# Mutating a minibinder against a DUF2190 family protein

The starting design was a 71-residue minibinder that laid four β-strands against its target, a DUF2190 family protein from Desulfovibrionaceae. All structures and binding outcomes here were computed by a predictive model, not measured.

Target sequence: MSYNDYGIGSHPTAQDIVDGRRVEFNASGHVVYAPATRLGVGVSRISQKSGEDIGVAYWNKPGTHHIEVKGAIDIGDQVFAAANGTVSVLPAAAGDYVKVGVALEASAEDGDVIEVLPVESGKIVNVAA

Starting binder: SYEGEERYSAVVDGNEVLVEILEYDEYYYPVYILILVNGKYLVIRLEVPKTVSVDEIVEALREAGLPLEKV

Backbone model:
């Protein structure tokens, strides 16, 4: 009972998925990266090739998630959905952004995977022009 | 297999406080205290032995000045 225990499910992928990305299900119910415009259903656990089963830690899983970042992030920053299942600080450009949570680790560069506590996950935050 | 997580909130001197008590570790409660100050969270992490109950943790924080209410 490893993948269905306590908010983690096992699902086939429709693309190569690396560890630590926000993911969602496509129309066939297969795992793809979640876009910057959506929270997704959870975070990938362990990298898998397209067509293989991957663990997905749902947002309702107790605990924290480890998510790949885009750009620099400091501990305590609010983090938002970014492209290909990553997270970033709130962008400066006008628009609506999807909150994921709070960074519990810092990162100086793209590609780092950091601990994130889900807080107000899915809340839309508007940045005015 | 987890019993879940416990979330509490308060406002102290105009600052939102969130306390998250997690259950994923076998021997300790990871406890996060998040204080929102000017759009950024001050993050305090504690490891509390599970010989101390969740109710005791919450009451200790209330006695320390956090008027916590369950979320």
């Amino acid at each position: 009972m490893s993948y269905n225990d306590y908010g983690i499910g096992s699902h086939p992928t429709a693309q190569d998925i690396v560890d630590g990305r926000r993911v969602e299900f496509n129309a066939s119910g297969h795992v793809v990266y979640a876009p910057a415009t959506r929270l997704g259903v959870g975070v990938s656990r362990i990298s898998q090739k397209s067509g293989e089963d991957i663990g997905v830690a749902y947002w309702n899983k107790p605990g924290t998630h480890h998510i790949e970042v885009k750009g620099a992030i400091d501990i305590g920053d609010q983090v938002f959905a970014a492209a290909n299942g990553t997270v970033s600080v709130l962008p400066a450009a006008a628009g609506d952004y999807v909150k994921v949570g709070v960074a519990l680790e810092a990162s100086a560069e793209d590609g780092d995977v950091i601990e994130v506590l889900p807080v107000e996950s899915g809340k839309i935050v508007n940045v005015a022009a | 297999s987890y019993e879940g997580e416990e979330r509490y909130s308060a406002v102290v001197d105009g600052n939102e406080v969130l306390v998250e008590i997690l259950e994923y570790d076998e021997y300790y409660y990871p406890v996060y205290i998040l204080i929102l100050v000017n759009g950024k969270y001050l993050v305090i992490r504690l490891e509390v032995p599970k010989t101390v109950s969740v109710d005791e943790i919450v009451e200790a924080l209330r006695e320390a000045g956090l008027p916590l209410e369950k979320v």

At one edge of the binder's sheet, Lys40 formed salt bridges with target Asp74 and Asp77, while Tyr41 paired backbones with target Gly76. In the middle, binder Leu18, Glu20, Tyr32, Leu34 and Val43 covered a hydrophobic patch comprising target Ile75, Leu104, Leu117 and Val119. At the other edge, binder Glu5 rested on target Pro62, and binder Arg7 hydrogen-bonded to the backbone of target Pro118.

Each binder mutant was built from and compared with the reference, the best design up to that point.

## p.Ser1Trp/p.Glu20Met/p.Lys40Gln/p.Tyr41Trp

This mutant ranked far worse than the starting design and could not be placed reliably on the target. Glutamine lacks the charge that binder Lys40 had offered the target's aspartates, a plausible cause, though any of the four mutations could have contributed.

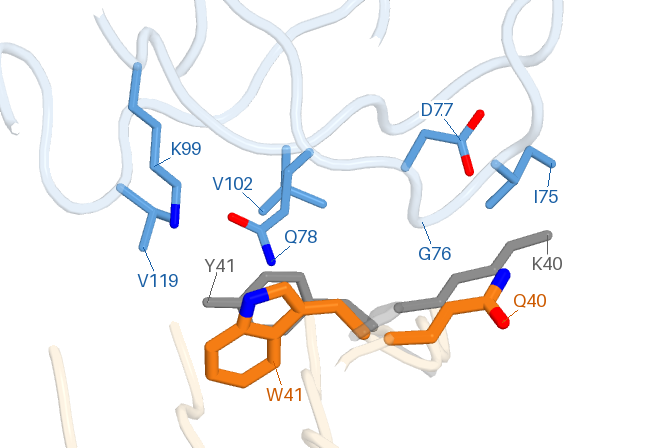
p.Tyr41Trp and p.Lys40Gln by target Gly76, Asp77 and Gln78, with old side chains gray, new ones orange and target residues blue. These views use one predicted model apiece and draw its polar contacts as dashes; only those that persist from model to model count as bonds in the text.

## p.Glu3Tyr/p.Gly4Met/p.Val12Lys/p.Glu20Ile

Predicted binding was improved, and this mutant became the reference. Binder Tyr3 settled against target Tyr6, which glutamate had only grazed, and binder Met4 reached the target's Tyr3 and Pro62. Binder Ile20 kept the contact with target Leu117, probably a better match for a nonpolar side chain than for an acid.

Elsewhere, binder Tyr32 also met target Leu117, and binder Arg45 gained a salt bridge to target Glu115. No mutation could claim the gain alone.

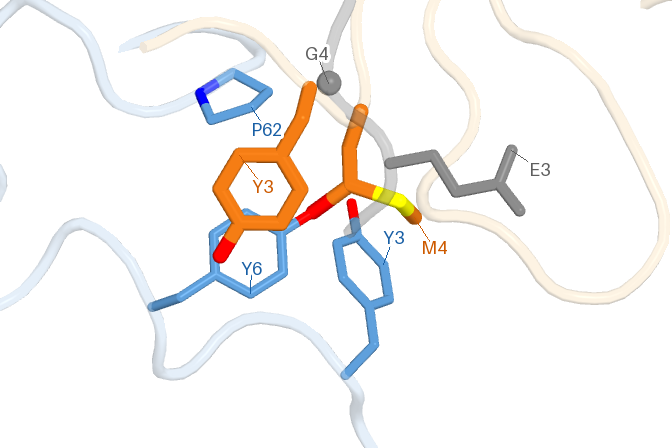
p.Gly4Met and p.Glu3Tyr with target Tyr3, Tyr6 and Pro62.

## p.Lys40Asn

On its own, p.Lys40Asn was predicted to impair binding severely. The short, neutral asparagine lost the salt bridges to target Asp74 and Asp77 and only brushed target Gly76 and Asp77. Binder Tyr41 also lost a hydrogen bond to target Lys99. The acidic site appeared to need lysine's charge, reach or both.

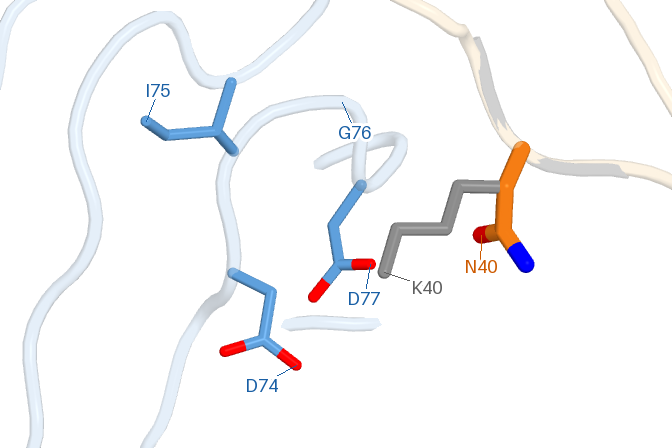
p.Lys40Asn beside target Asp74, Ile75, Gly76 and Asp77.

## p.Glu5Thr

The p.Glu5Thr mutant was far inferior by the score. Binder Glu5 had lain against target Pro62 and hydrogen-bonded to the backbone of target Gly63, whereas threonine, probably too short, held no lasting contact. Binder Met4 and Leu18 lost packing too, and new contacts from binder Tyr3 and Tyr24 evidently did not compensate.

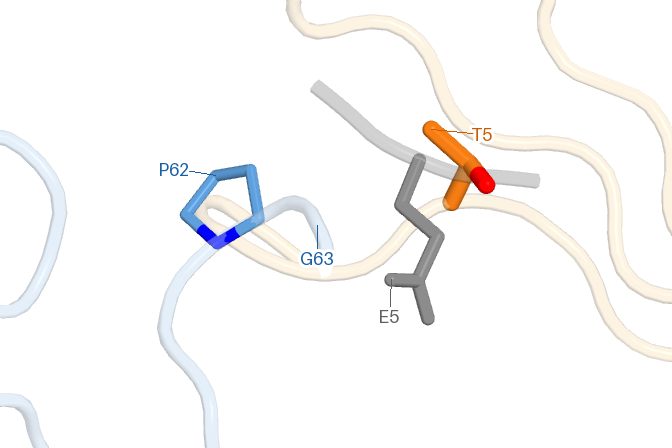
p.Glu5Thr with target Pro62 and Gly63.

## p.Asn15His

With p.Asn15His the design ranked better and became the reference. Neither side chain engaged the target steadily, so local contacts did not explain the gain. Farther away, binder Tyr2 came to rest on target Pro62 and Gly63, while binder Met4 lost its packing on that proline and binder Arg45 lost its salt bridge.

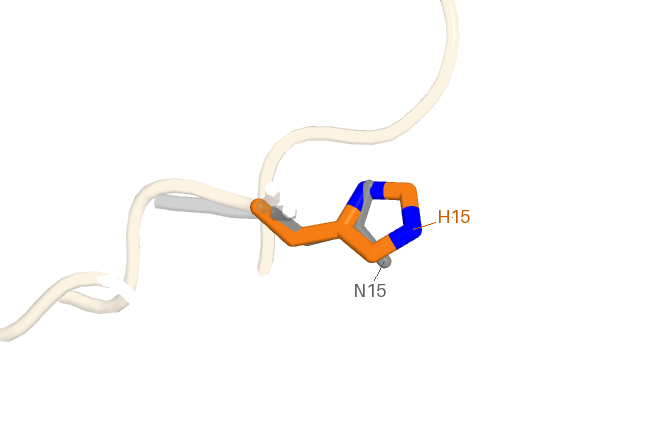
p.Asn15His, with no target residue near enough to draw.

## p.Ser1Tyr/p.Arg7Tyr/p.Tyr32Leu/p.Leu34Trp

Together these mutations were predicted to diminish binding sharply, and no dependable pose emerged. They replaced the binder side chains contacting target Pro118, Leu104 and Leu117. Losing the arginine's hydrogen bond or crowding the center with tryptophan might have been responsible.

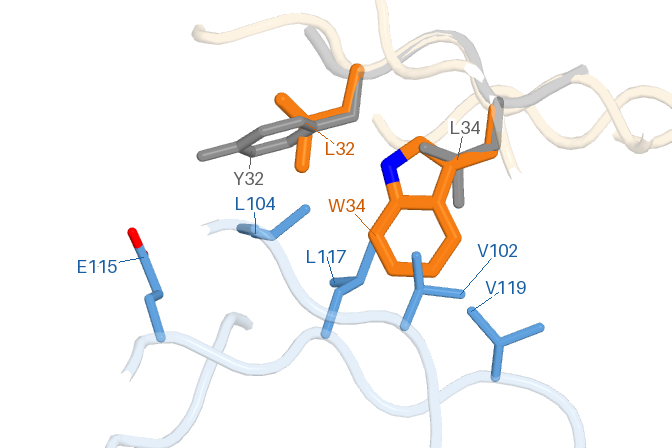
p.Leu34Trp and p.Tyr32Leu overlaid on the earlier pose, near target Leu104 and Leu117.

## p.Ser1Met/p.Arg7Lys/p.Leu18Gly/p.Leu22Ala

This combination ranked far worse, leaving the binder's placement uncertain. Binder Leu18 had covered target Val119, and binder Leu22 target Gly63. Shrinking both removed nonpolar surface, and glycine may also have loosened the strand. Keeping a positive charge at binder position 7 was not enough to rescue the set.

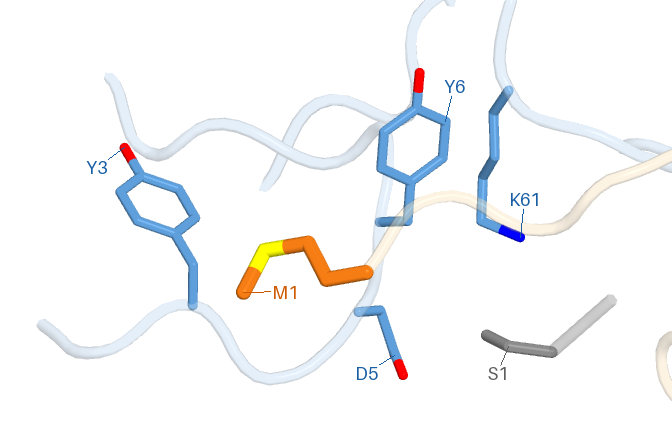
p.Ser1Met superimposed on the earlier pose, with target Tyr3, Asp5, Tyr6 and Lys61.

## p.Arg7Leu/p.Tyr32Ala/p.Leu36Glu/p.Val43Leu

Predicted binding was greatly reduced, with no trustworthy complex to inspect. Possible causes included removing the ring that lay on target Leu104, reshaping the contact with target Ile75, and giving up the hydrogen bond to target Pro118, which a leucine side chain cannot make.

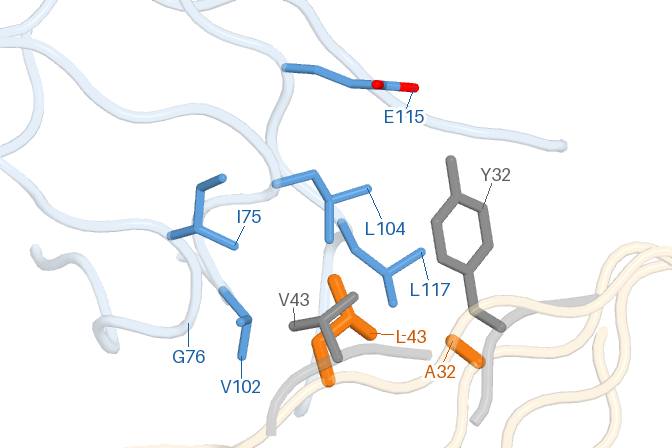
p.Val43Leu and p.Tyr32Ala near target Ile75, Leu104 and Leu117.

## p.Tyr2Arg/p.Tyr3Leu/p.Glu5Tyr/p.Ile20Ser

By the score this mutant was far inferior, and its pose was unresolved. Binder Tyr2 and Glu5 had both held the target's Pro62–Gly63 loop. Replacing them while putting a small, polar serine opposite target Leu117 may have undermined two regions at once.

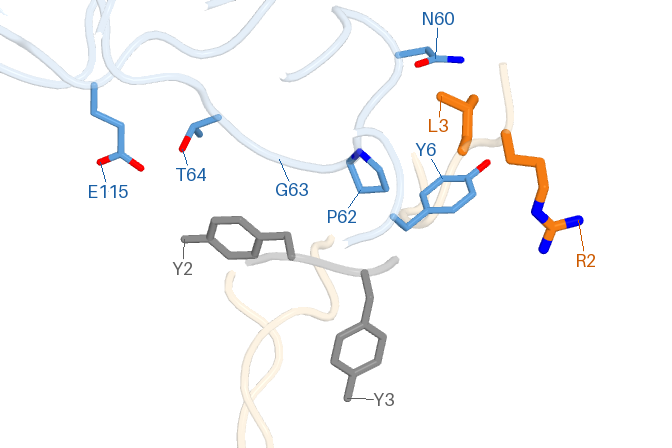
p.Tyr2Arg and p.Tyr3Leu laid onto the earlier pose, by target Tyr6, Pro62 and Gly63.

## p.Lys40His

The p.Lys40His mutant ranked far worse. Histidine stayed against target Gly76 and Asp77, even hydrogen-bonding to that aspartate and the backbone of target Ile75. However, lysine's salt bridges disappeared, as did the loop contacts of binder Tyr2. Since histidine is mostly neutral, this result and the asparagine one both suggested that positive charge mattered here.

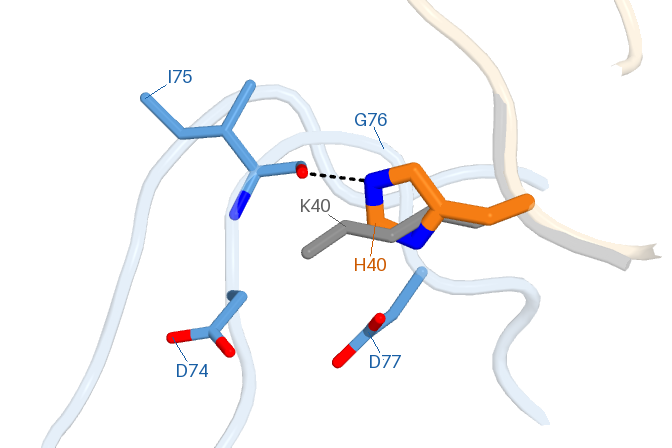
p.Lys40His alongside target Asp74, Ile75, Gly76 and Asp77.

## p.Arg7Ala/p.Leu34Lys

This pair was predicted to impair binding heavily and gave no credible docked arrangement. Lysine put a charge where leucine had met target Leu117, probably a costly place to bury one. Alanine also removed the side chain that bonded to target Pro118, so the two effects could not be separated.

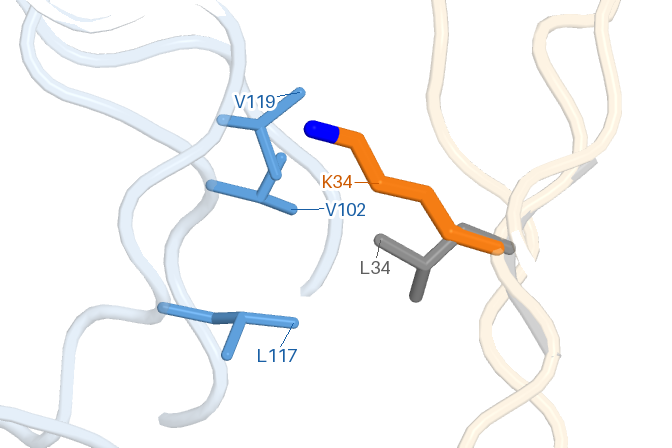
p.Leu34Lys overlaid on the earlier pose, with target Val102, Leu117 and Val119.

## p.Tyr2Phe/p.Tyr3His/p.His15Leu/p.Tyr27Glu

Predicted binding was reduced for this mutant. Binder Phe2 did not keep tyrosine's hold on target Pro62 and Gly63, and binder His3 lost a glancing contact with the same proline. Binder positions 15 and 27 had no stable contact before or after, making the N-terminal pair the likelier, though unproven, cause.

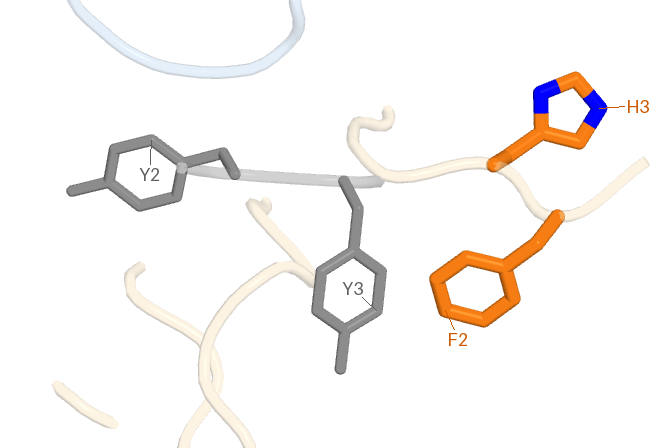
p.Tyr2Phe and p.Tyr3His, with the old binder laid onto the new pose and no target residue close enough to show.

## p.Tyr3Glu

Restoring the original glutamate through p.Tyr3Glu ranked worse. A light touch on target Pro62 vanished, and the returning salt bridge between binder Arg45 and target Glu115 did not make up the difference. The result supported tyrosine here, although so faint a contact explained it only partly.

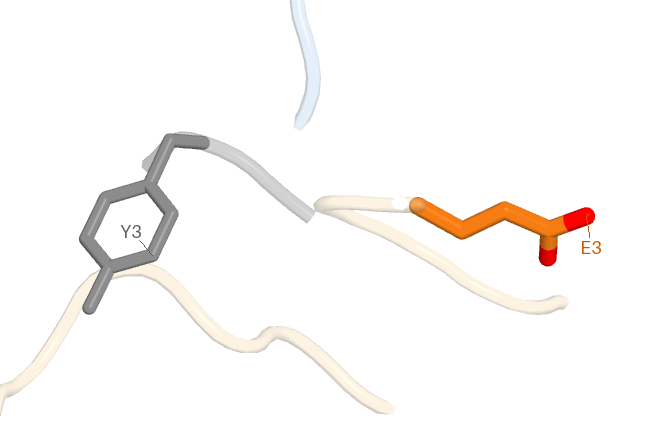
p.Tyr3Glu, with the old binder fitted to the new pose and no target residue in drawing range.

## p.Lys12Val/p.Tyr27Asp

These mutations were predicted to boost binding, and both were carried into the new reference, returning binder position 12 to its original valine. Neither site contacted the target consistently before or after, so the interface offered no explanation. Valine's preference for strands and aspartate's for loops might have helped the binder's own fold.

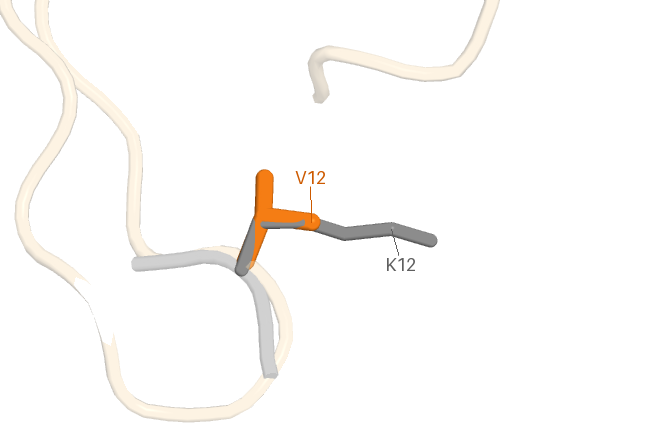
p.Lys12Val, with no target residue near enough to appear.

## p.Glu5Tyr/p.Leu18Val

The double mutant ranked far worse. Binder Tyr5 merely skimmed target Asn60 and Lys61, abandoning glutamate's contacts with target Pro62 and Gly63, which binder Tyr2 also released. The shorter binder Val18 no longer held target Val119. Both changes had plausible costs, and the first echoed p.Glu5Thr.

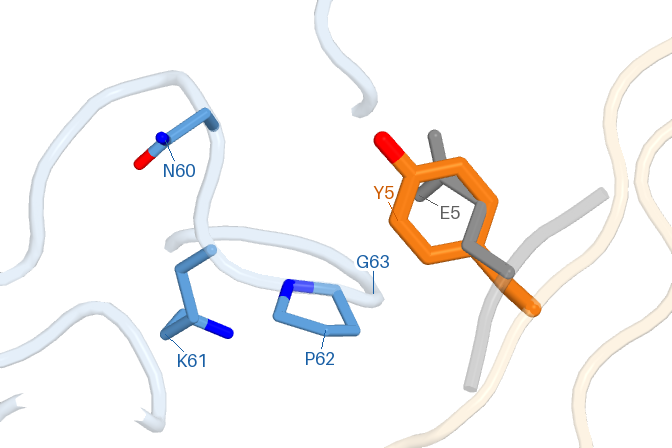
p.Glu5Tyr by target Asn60, Lys61, Pro62 and Gly63.

## p.Met4Gly/p.Ile20Trp/p.Glu47Ser/p.Asp55Glu

This set proved far inferior by the score. Binder Trp20 spread beyond target Leu117 onto Pro118 and Val119, but the pose shifted, and binder Tyr2 and Glu5 lost their packing on target Pro62. The other mutated sites made little or no contact, so the bulky ring may have displaced the sheet, although glycine in a strand could also have contributed.

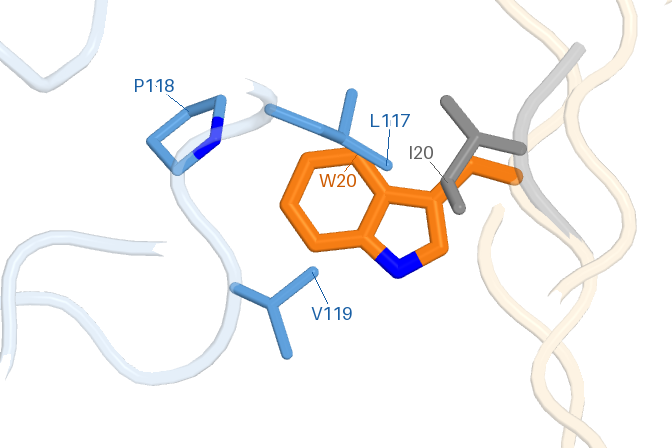
p.Ile20Trp with target Leu117, Pro118 and Val119.

## The final design and what the target wants

The best design was the reference established by p.Lys12Val/p.Tyr27Asp. It differed from the start by p.Glu3Tyr/p.Gly4Met/p.Asn15His/p.Glu20Ile/p.Tyr27Asp, ranked far better than that design, and had a confidently predicted interface.

Final binder: SYYMEERYSAVVDGHEVLVIILEYDEDYYPVYILILVNGKYLVIRLEVPKTVSVDEIVEALREAGLPLEKV

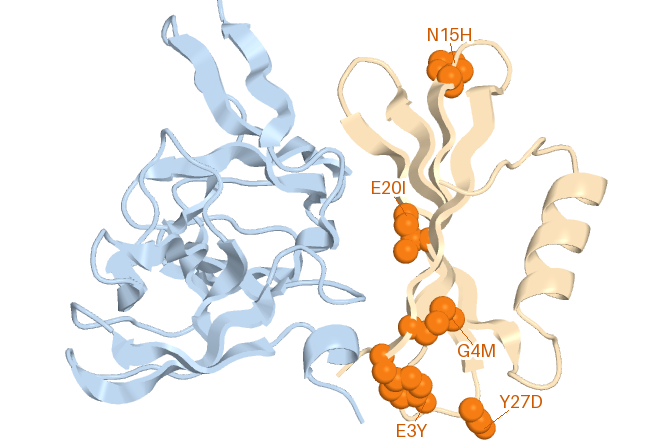
The whole final complex, with the target pale blue, the binder pale orange and side chains that differ from the start as orange spheres.

The predictions favored a sheet anchored at both edges. One edge called for binder Lys40, long and positive, facing target Asp74 and Asp77, beside the backbone pairing of binder Tyr41 with target Gly76. The other favored binder Glu5 reaching the target's Pro62–Gly63 loop, supported by tyrosines at binder positions 2 and 3. Binder Arg7 looked worth keeping for its bond to target Pro118, though it was never mutated alone.

Between those edges, the predictions favored medium-sized nonpolar side chains at binder positions 18, 20, 34 and 43, plus Tyr32, over the target's hydrophobic patch. They argued against neutral residues at binder position 40, a short side chain at position 5, and combinations that shrank the central side chains or brought charge or tryptophan among them.